The target is the outer membrane usher protein FimD.

Target sequence: MLAHADGVTLSQPMNDTVVLIKAPGADNVRVENQTGVQTDWRGYAVLPYATEYRENRVALDTNSLADNVDLDDAVASVVPTHGAIVRAEFKAHVGLKLLMSLIYNGKPVPFGALVTSDDSQGSSIVADNGQVYLSGMPLAGKVRAKWGEGPNASCEASYSLPPENQNQTLSQLSTECR

Starting antibody Fv, numbered sequentially along each chain: VH: QVQLQESGPGLVKPSETLSLTCTVSGFSIGYANWHWVRQAPGKGLEWLGVIGRSGRTYYNTPFTSRLTISVDTSKNQFSLKLSSVTAADTAVYYCARSEGDVITHWGQGTLVTVSS VL: EIVLTQSPDFQSVTPKEKVTITCRASQSVFDELHWYQQKPDQSPKLLIKHAKELESGIPSRFSGSGSGTDFTLTINSLEAEDAATYYCQQTLSKQFTFGQGTKLEIK

This is the structural model for those sequences.
């Protein structure tokens, strides 16, 4: 039996079906209900046991995330075939956590508007009062909000934060979206 | 575009410490993993170690007692120190960037010769 | 440590031919195997990631196949600029390793 370095300390041989956890950016994160299993510096871990032809729930322990890391979803479900090696992929956002209030023509951007950024692969939805939460953001950047078709149903906002915001758990700001 | 450039002395005496710096441009050093890889003349690539986004390091086993990788975020640089060098440490040293586990960007390499 | 053994060590090839380079891992690396090209006096360059995925900007004559322990890099219709040393690399383990290299020369 060979001990493997990918976040699994083997006291047992791997069985025929294995799950490879891939969570780039979420390193040193514990896997729920898997004692002694955590992601390595790549954000990878190996689960040596999975149930073939059945849904296997894989969850990362969000309490073990670093302050500058946020996950789109902490749970993945995989259905491996016999003798299969399957991936459970998690999208992590590394960077600032922003709570932005977007103002369009003197009023909050509408509830439900889709917000995207060039600096993050994820998207987010505007809540009440034009508020949107974004993670993995740089100190300065640009976001776009869309709530319909045509030029009067979208807008763009730029922001710039001072360097000391890197030391904050959450940065709050209000910006005009044009 | 991301660019990496190694710098440091090209000649190091045996038993001294080899010290190199990699300067990163076009990308913030805090958002990727940074590697050192070397290649002895006429030989293959040898992975030395990495410093990740969290500041956590991992070193190739033969180098654990001699290698230190560190980062200076204010200068957007990371560095290598290899102590107690011998002629066997003569190599071209590359710094490199990975996204997740795949190395996608390499510096130009710098030859370091260990000789009296 | 996961050892990668490439074959052949050296090959002299004619332009327009199909070239096959193999990489064998001492234990399964799933598809966590990548291929690099290193031209003389240059840095390595990523060709193939995760055994089969062609990196952006790499010509379609390059392809990768395999999983587990046996992997192949194929150059379909070799060009003169492909004269280089090719390395496989595994990243399943925390300790990355490279194969010993395969040098291709053009006749």
């Amino acid at each position: 039996m060979l001990a493997h370095a990918d976040g699994v300390t083997l006291s047992q041989p791997m069985n025929d079906t294995v799950v490879l956890i891939k969570a780039p950016g979420a390193d040193n994160v514990r896997v729920e209900n898997q004692t002694g299993v955590q992601t390595d510096w790549r954000g990878y871990a190996v689960l040596p046991y999975a149930t073939e032809y059945r849904e296997n729930r894989v969850a990362l322990d969000t309490n073990s995330l670093a302050d500058n890391v946020d996950l789109d979803d902490a749970v993945a479900s995989v259905v491996p075939t016999h003798g299969a090696i399957v991936r459970a992929e998690f999208k992590a956002h590394v960077g600032l956590k922003l709570l932005m209030s977007l103002i369009y023509n003197g009023k909050p951007v509408p509830f439900g508007a889709l917000v995207t950024s060039d600096d993050s692969q994820g998207s987010s939805i505007v809540a009440d009062n034009g508020q949107v939460y974004l993670s993995g953001m740089p100190l300065a950047g640009k976001v776009r909000a869309k709530w319909g078709e045509g030029p009067n149903a979208s807008c763009e906002a730029s922001y710039s934060l001072p360097p000391e915001n890197q030391n904050q758990t959450l940065s709050q700001l209000s910006t005009e979206c044009r | 575009q991301v660019q990496l450039q190694e710098s440091g002395p090209g000649l190091v005496k045996p038993s001294e410490t080899l010290s190199l710096t990699c300067t990163v441009s076009g990308f913030s050093i805090g958002y990727a993993n940074w590697h050192w890889v070397r290649q002895a003349p006429g030989k293959g690539l040898e992975w030395l170690g990495v410093i990740g986004r969290s500041g956590r390091t991992y070193y190739n086993t033969p180098f654990t007692s001699r290698l230190t990788i560190s980062v200076d975020t204010s200068k957007n640089q990371f560095s290598l120190k290899l102590s107690s060098v011998t002629a066997a440490d003569t190599a071209v040293y590359y710094c490199a960037r990975s996204e997740g586990d795949v190395i996608t960007h390499w510096g130009q390499g710098t030859l370091v010769t260990v000789s009296s | 440590e996961i050892v990668l053994t490439q074959s052949p060590d050296f090959q002299s090839v004619t332009p327009k031919e199909k070239v096959t380079i193999t990489c064998r891992a001492s234990q399964s690396v799933f598809d966590e195997l990548h291929w690099y090209q290193q031209k003389p006096d240059q840095s390595p360059k990523l060709l193939i990631k995760h055994a089969k995925e062609l990196e952006s900007g790499i010509p379609s004559r390059f392809s990768g196949s395999g999983s587990g322990t046996d992997f192949t890099l194929t150059i379909n219709s070799l060009e003169a600029e492909d004269a280089a040393t090719y390395y496989c690399q595994q990243t399943l383990s925390k300790q990355f390793t490279f194969g010993q290299g395969t040098k291709l020369e053009i006749k």

Every structure and binding outcome here comes from computation rather than experiment.

## Variant 1

Does light-chain Q27Y+S28F+E32Y make the binder less effective? Yes, predicted binding is weaker. Light-chain Q27 and S28 hardly engage the target, but light-chain E32 rests against target L20 and forms salt bridges with K22 and R87. Losing that charge is a plausible cause, though the variant cannot be placed reliably. The start remains the working design.

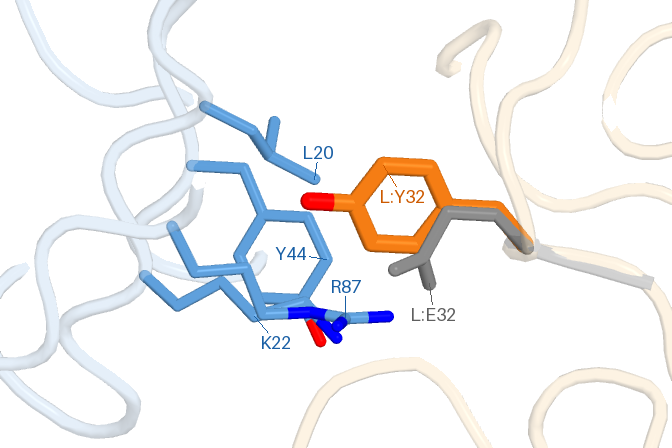
Light-chain E32Y is overlaid on the earlier pose, with the old side chain gray, the new one orange and target L20, K22, Y44 and R87 blue. In every panel, a dashed line is a polar contact in that particular model; the description keeps to bonds found in a majority of the models.

## Variant 2

Is heavy-chain S54N with light-chain L92Y+F96M likely to make the binder stickier? No, it is predicted to be less sticky. Beforehand, heavy-chain S54 hydrogen-bonds to target D27, light-chain L92 has a backbone hydrogen bond with target R42, and light-chain F96 lies against target W41 and R42. The new arrangement is too uncertain to explain the loss.

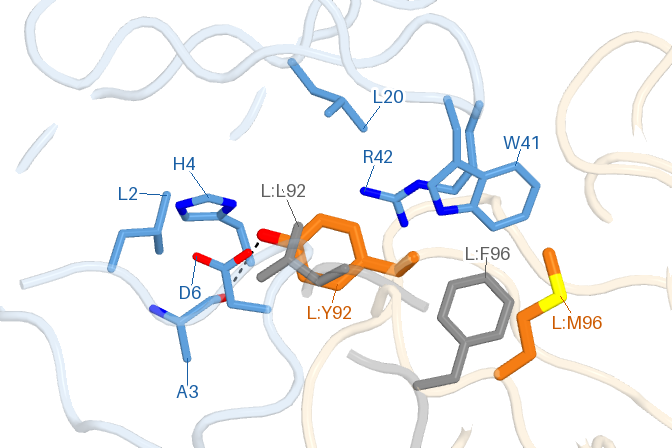
Light-chain L92Y+F96M is shown with target L2, A3, H4, D6, L20, W41 and R42.

## Variant 3

After heavy-chain V50F with light-chain K94L, does the binder attach better? No, its modelled attachment is far worse. Heavy-chain V50 touches target W41, while light-chain K94 meets target A5, D40 and W41. Phenylalanine may crowd the tryptophan, but no dependable structure confirms this.

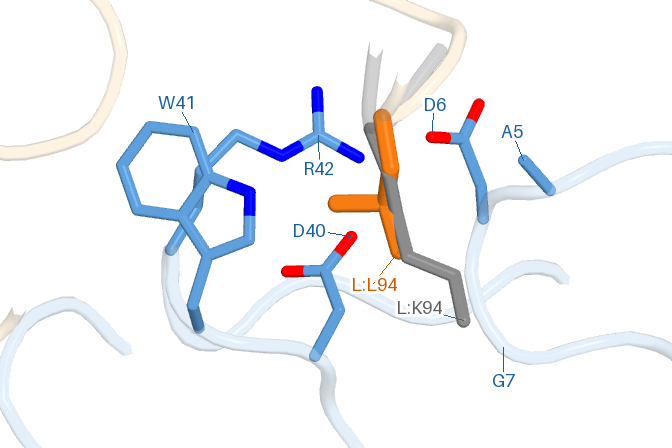
Light-chain K94L is overlaid on the earlier pose beside target A5, D6, D40, W41 and R42.

## Variant 4

Does light-chain S28E+F96E weaken binding? No, predicted binding is about equal, and neither edit is kept. Light-chain E28 reaches target L10, while light-chain E96 gives up the phenylalanine's contact with target R42 but touches and hydrogen-bonds to W41. An aromatic ring seems dispensable there.

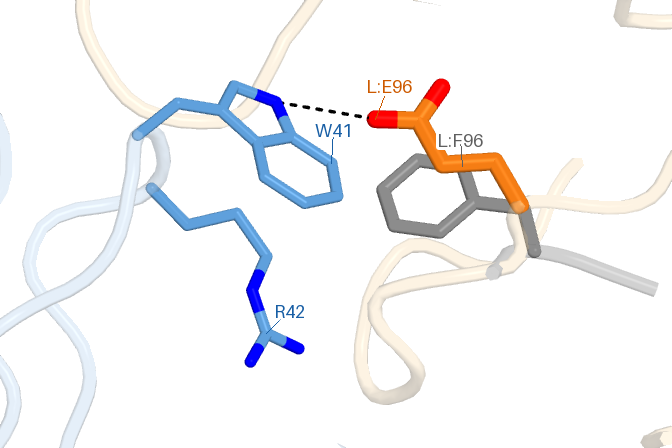
Light-chain F96E is shown with target W41 and R42.

## Variant 5

Should heavy-chain H35W with light-chain H50Y give a stickier binder? No, a less sticky one is expected. Heavy-chain H35 sits against target W41, and light-chain H50 only grazes target K22. The larger rings may fit poorly, although their placement is unresolved.

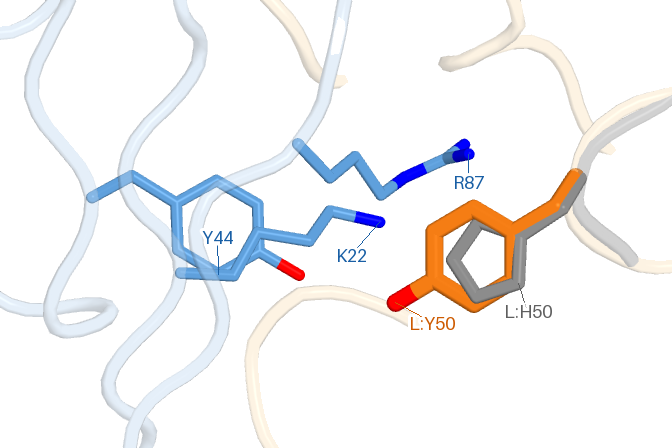
Light-chain H50Y is overlaid on the earlier pose beside target K22, Y44 and R87.

## Variant 6

Can you say whether heavy-chain D101R with light-chain S93R improves attachment? Predicted attachment is far poorer. Heavy-chain D101 touches and hydrogen-bonds to target Y44, and light-chain S93 skims target D6 and R42. No trustworthy pose emerges, but long, positive side chains may be unwelcome near the target's arginine.

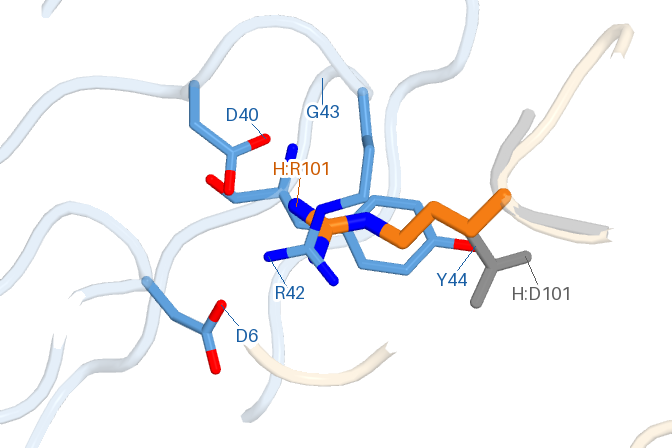
Heavy-chain D101R is overlaid on the earlier pose beside target D6, D40, R42, G43 and Y44.

## Variant 7

Does heavy-chain V50M with light-chain T91D render the binder less effective? Yes, much less, by prediction. Heavy-chain V50 adjoins target W41, and light-chain T91 has a backbone hydrogen bond with target R42. The new contacts are unknown, but this is another large loss involving a bigger residue at heavy-chain 50, which hints at limited room.

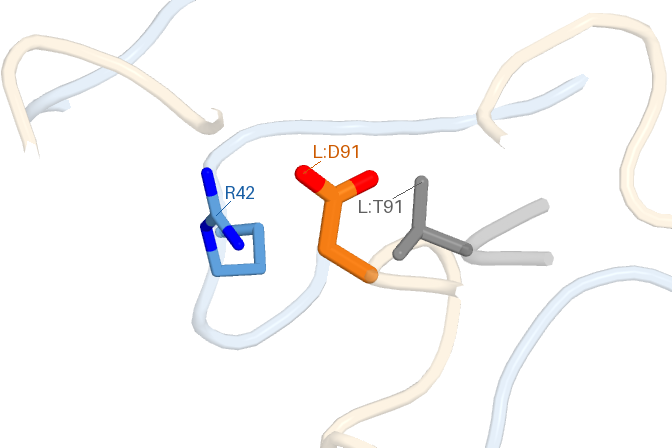
Light-chain T91D is shown with target R42.

## Variant 8

Is light-chain F30L+D31E+S93A likely to add stickiness? No, computed binding is essentially unchanged, so the working design stands. Light-chain L30 keeps target I85 and trades V18 for L20. Light-chain E31 preserves the salt bridge to target R87, and light-chain A93 gains a backbone hydrogen bond with target R42. Similar chemistry appears to do similar work.

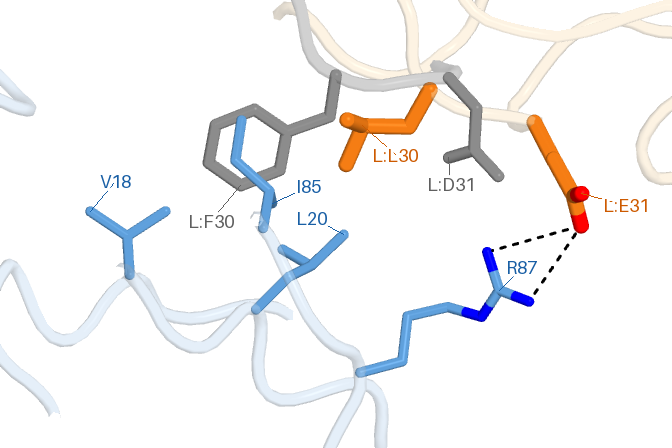
Light-chain F30L+D31E is shown with target V18, L20, I85 and R87.

## Variant 9

Does the binder attach better after heavy-chain S98W with light-chain E32W+F96D? No, it is predicted to attach less well. Heavy-chain S98 only brushes target W41, which light-chain F96 contacts along with R42. Tryptophan cannot reproduce the salt bridges from light-chain E32 to target K22 and R87. That may matter, but without a reliable pose the cause stays open.

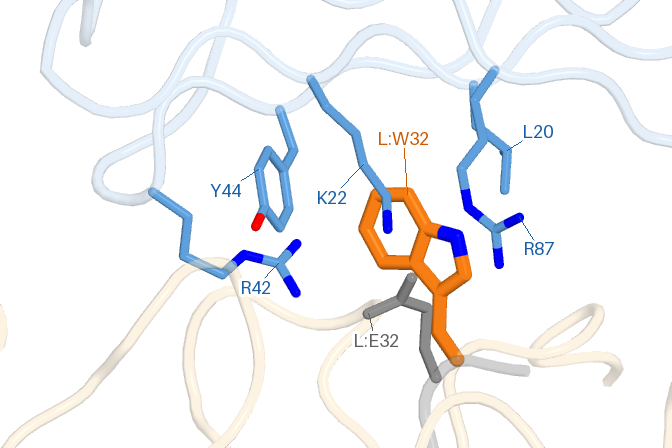
Light-chain E32W is shown with target L20, K22, R42, Y44 and R87.

## Variant 10

Does heavy-chain Y31F+R56S make binding less effective? No, predicted binding improves, and this becomes the working design. Heavy-chain F31 keeps the tyrosine's contacts with target V94 and G95 and adds N68 and L96, while heavy-chain S56 largely lets go of target N28. Hydrogen bonds also appear from heavy-chain G30, N33 and S54 to target N68, W41 and N28, respectively. Removing the hydroxyl may suit the mostly nonpolar patch, though either edit could be responsible.

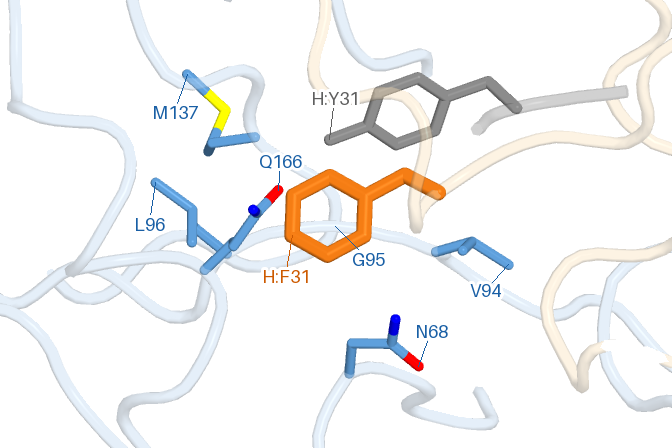
Heavy-chain Y31F is shown with target N68, V94, G95, L96, M137 and Q166.

## Variant 11

Will light-chain F30L+L92F make the binder stickier? No, the prediction is about the same, and the edits are dropped. Light-chain F92 retains the backbone bond with target R42 and adds contact with A3 and H4, but light-chain L30 slips away from target I85. Gain and loss may cancel.

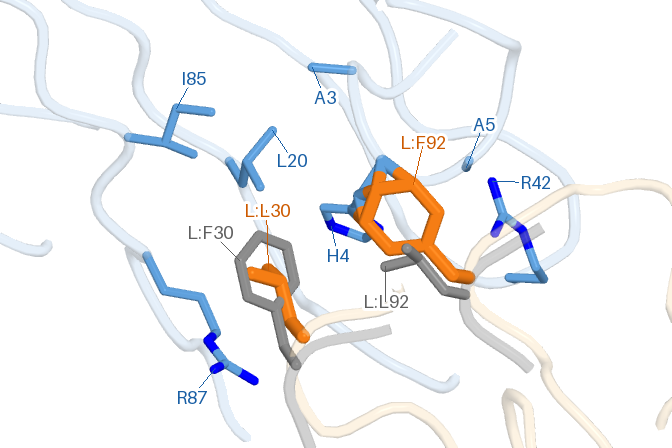
Light-chain F30L+L92F is shown with target A3, H4, L20, R42, I85 and R87.

## Variant 12

Would you expect better attachment after heavy-chain R53I with light-chain F96P? Modelled attachment is far better, and both edits join the working design. Heavy-chain I53 still lies against target G25 and V94. It loses the arginine's hydrogen bond to G25 and salt bridge to D27, but it and heavy-chain S54 gain backbone hydrogen bonds with target D27. Light-chain P96 stays against target W41.

Other contacts shift too, including a new one between heavy-chain Y58 and target D40. Compact isoleucine may let its loop settle, and proline may stiffen the light-chain loop, but their effects cannot be separated.

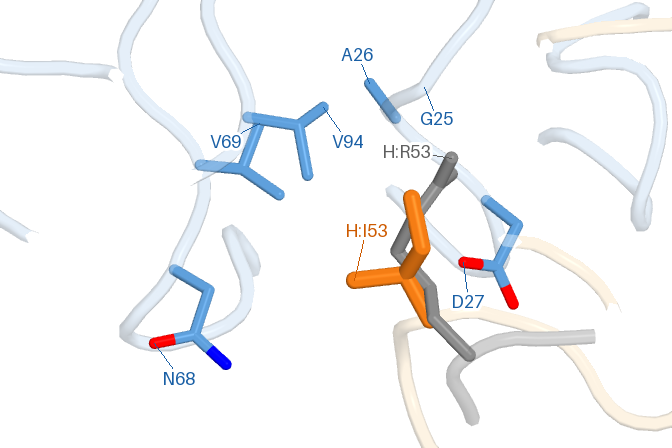
Heavy-chain R53I is shown with target G25, A26, D27, N68, V69 and V94.

## Variant 13

Does light-chain F30L+D31T+K94A leave the binder less effective? No, it is predicted to be more effective, and all three edits carry forward. Light-chain L30 still touches target I85, and light-chain T31 replaces a salt bridge to target R87 with a hydrogen bond. Light-chain A94 sheds contact with target D6 and D40 but keeps the backbone bond with W41.

Meanwhile, light-chain E32 regains a salt bridge to target R87, and heavy-chain Y58 hydrogen-bonds to target D27. The smaller side chains may help their neighbours engage.

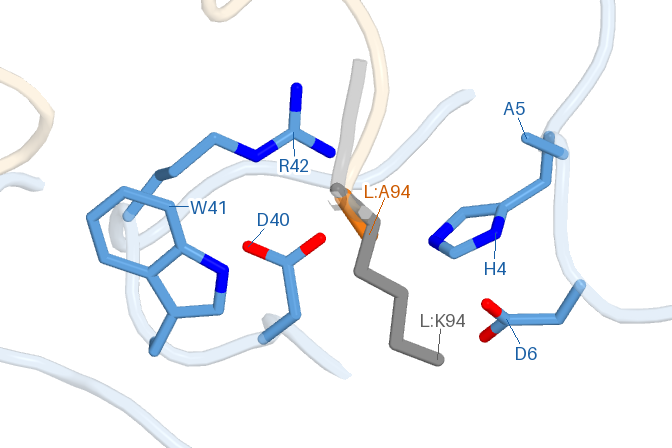
Light-chain K94A is shown with target H4, A5, D6, D40, W41 and R42.

## Variant 14

Is heavy-chain Y58W with light-chain A94W likely to be stickier? No, computed binding stays level, and the working design is unchanged. Heavy-chain W58 touches target D27, D40 and W41 without the tyrosine's hydrogen bond to D27. Light-chain W94 spreads over target A5, D6 and D40. There is apparently room for both rings, but more contact brings no clear benefit.

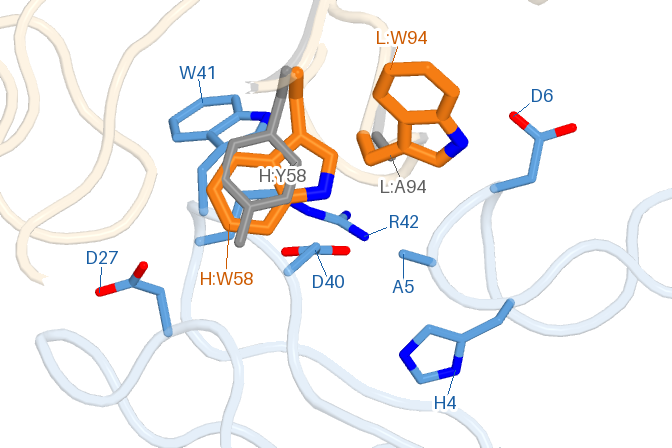
Light-chain A94W and heavy-chain Y58W are shown with target A5, D6, D27, D40 and W41.

## Variant 15

After heavy-chain G100I with light-chain A94V, does the binder hold on better? No, its predicted hold weakens. Heavy-chain I100 presses on target P24, which glycine only grazes, and light-chain V94 adds target D40. However, heavy-chain D101 loses target Y44, and heavy-chain Y58 loses its hydrogen bond to target D27. Since variant 14 accommodates tryptophan at light-chain 94, replacing the flexible glycine seems the likelier problem.

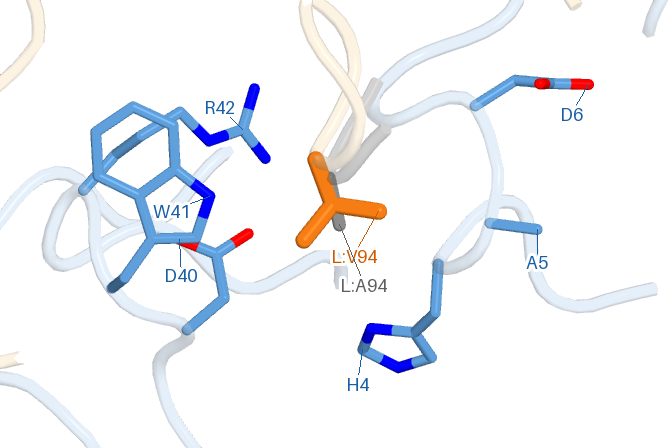
Light-chain A94V is shown with target H4, A5, D6, D40, W41 and R42.

## Variant 16

Does heavy-chain F31Y+D101Y with light-chain A94Y impair binding? Yes, predicted binding falls sharply. Heavy-chain Y31 loses target L96 and Q166, and heavy-chain Y101 reaches target P24 but no longer hydrogen-bonds to Y44. Light-chain Y94 adds packing against target H4, D40 and W41, while light-chain L30 and T31 lose their links to target I85 and R87. Together, the bulkier residues may unseat the binder.

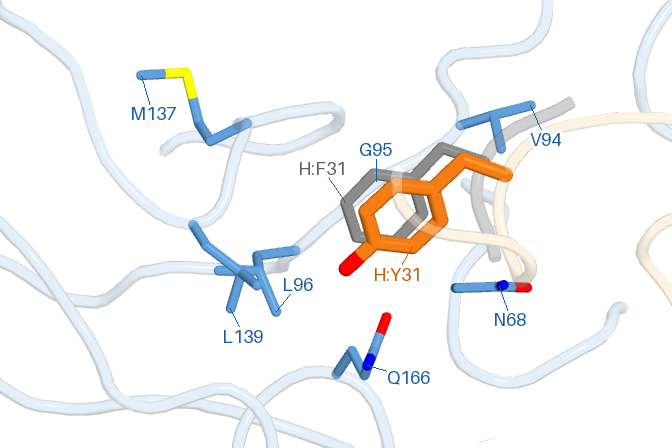
Heavy-chain F31Y is shown with target N68, V94, G95, L96 and Q166.

## Variant 17

Is heavy-chain F31H+D101E likely to make the binder stickier? No, it is predicted to be less sticky and is set aside. Heavy-chain E101 preserves the contacts with target R42 and Y44, but heavy-chain H31 loses target L96 and Q166, as tyrosine does. Heavy-chain Y58 also loses its hydrogen bond to target D27. A more polar ring seems a poorer fit, although neither edit is tested alone.

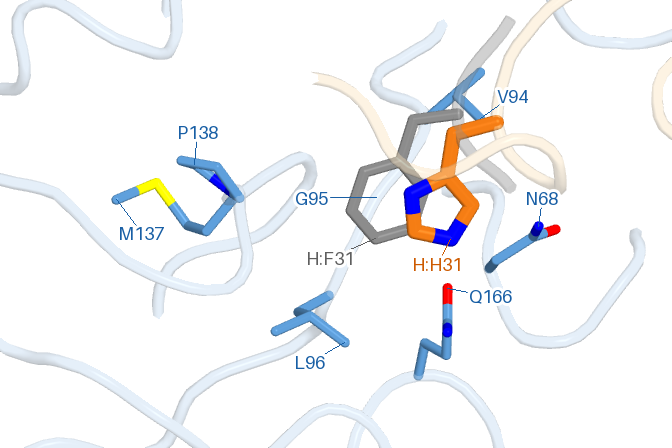
Heavy-chain F31H is shown with target N68, V94, G95, L96 and Q166.

## The resulting design

Variant 13 is the overall best, with predicted binding far better than the start. It carries heavy-chain Y31F+R53I+R56S and light-chain F30L+D31T+K94A+F96P.

Its sequence: VH: QVQLQESGPGLVKPSETLSLTCTVSGFSIGFANWHWVRQAPGKGLEWLGVIGISGSTYYNTPFTSRLTISVDTSKNQFSLKLSSVTAADTAVYYCARSEGDVITHWGQGTLVTVSS VL: EIVLTQSPDFQSVTPKEKVTITCRASQSVLTELHWYQQKPDQSPKLLIKHAKELESGIPSRFSGSGSGTDFTLTINSLEAEDAATYYCQQTLSAQPTFGQGTKLEIK

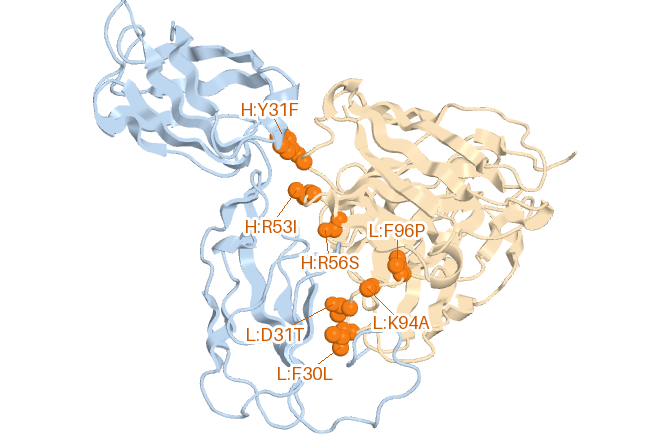
The final complex shows the target in pale blue, the binder in pale orange and side chains that differ from the start as orange spheres.

What does FimD want from a binder? Because the edits come in groups, each preference is an inference. The predictions favor surrounding target W41 with heavy-chain H35, V50 and Y58 and light-chain P96, while light-chain residues 91 to 94 make backbone hydrogen bonds with target W41 and R42. Alanine suffices at light-chain 94.

Near target V94, they favor nonpolar side chains: phenylalanine at heavy-chain 31 and isoleucine at heavy-chain 53, with heavy-chain S54 hydrogen-bonding to target D27. Acids suit light-chain 32, facing target K22 and R87, and heavy-chain 101, facing target R42 and Y44.

The predictions argue against swapping those acids for aromatic or positive residues, putting a polar ring at heavy-chain 31, or adding bulk at heavy-chain 35, 50 or 100.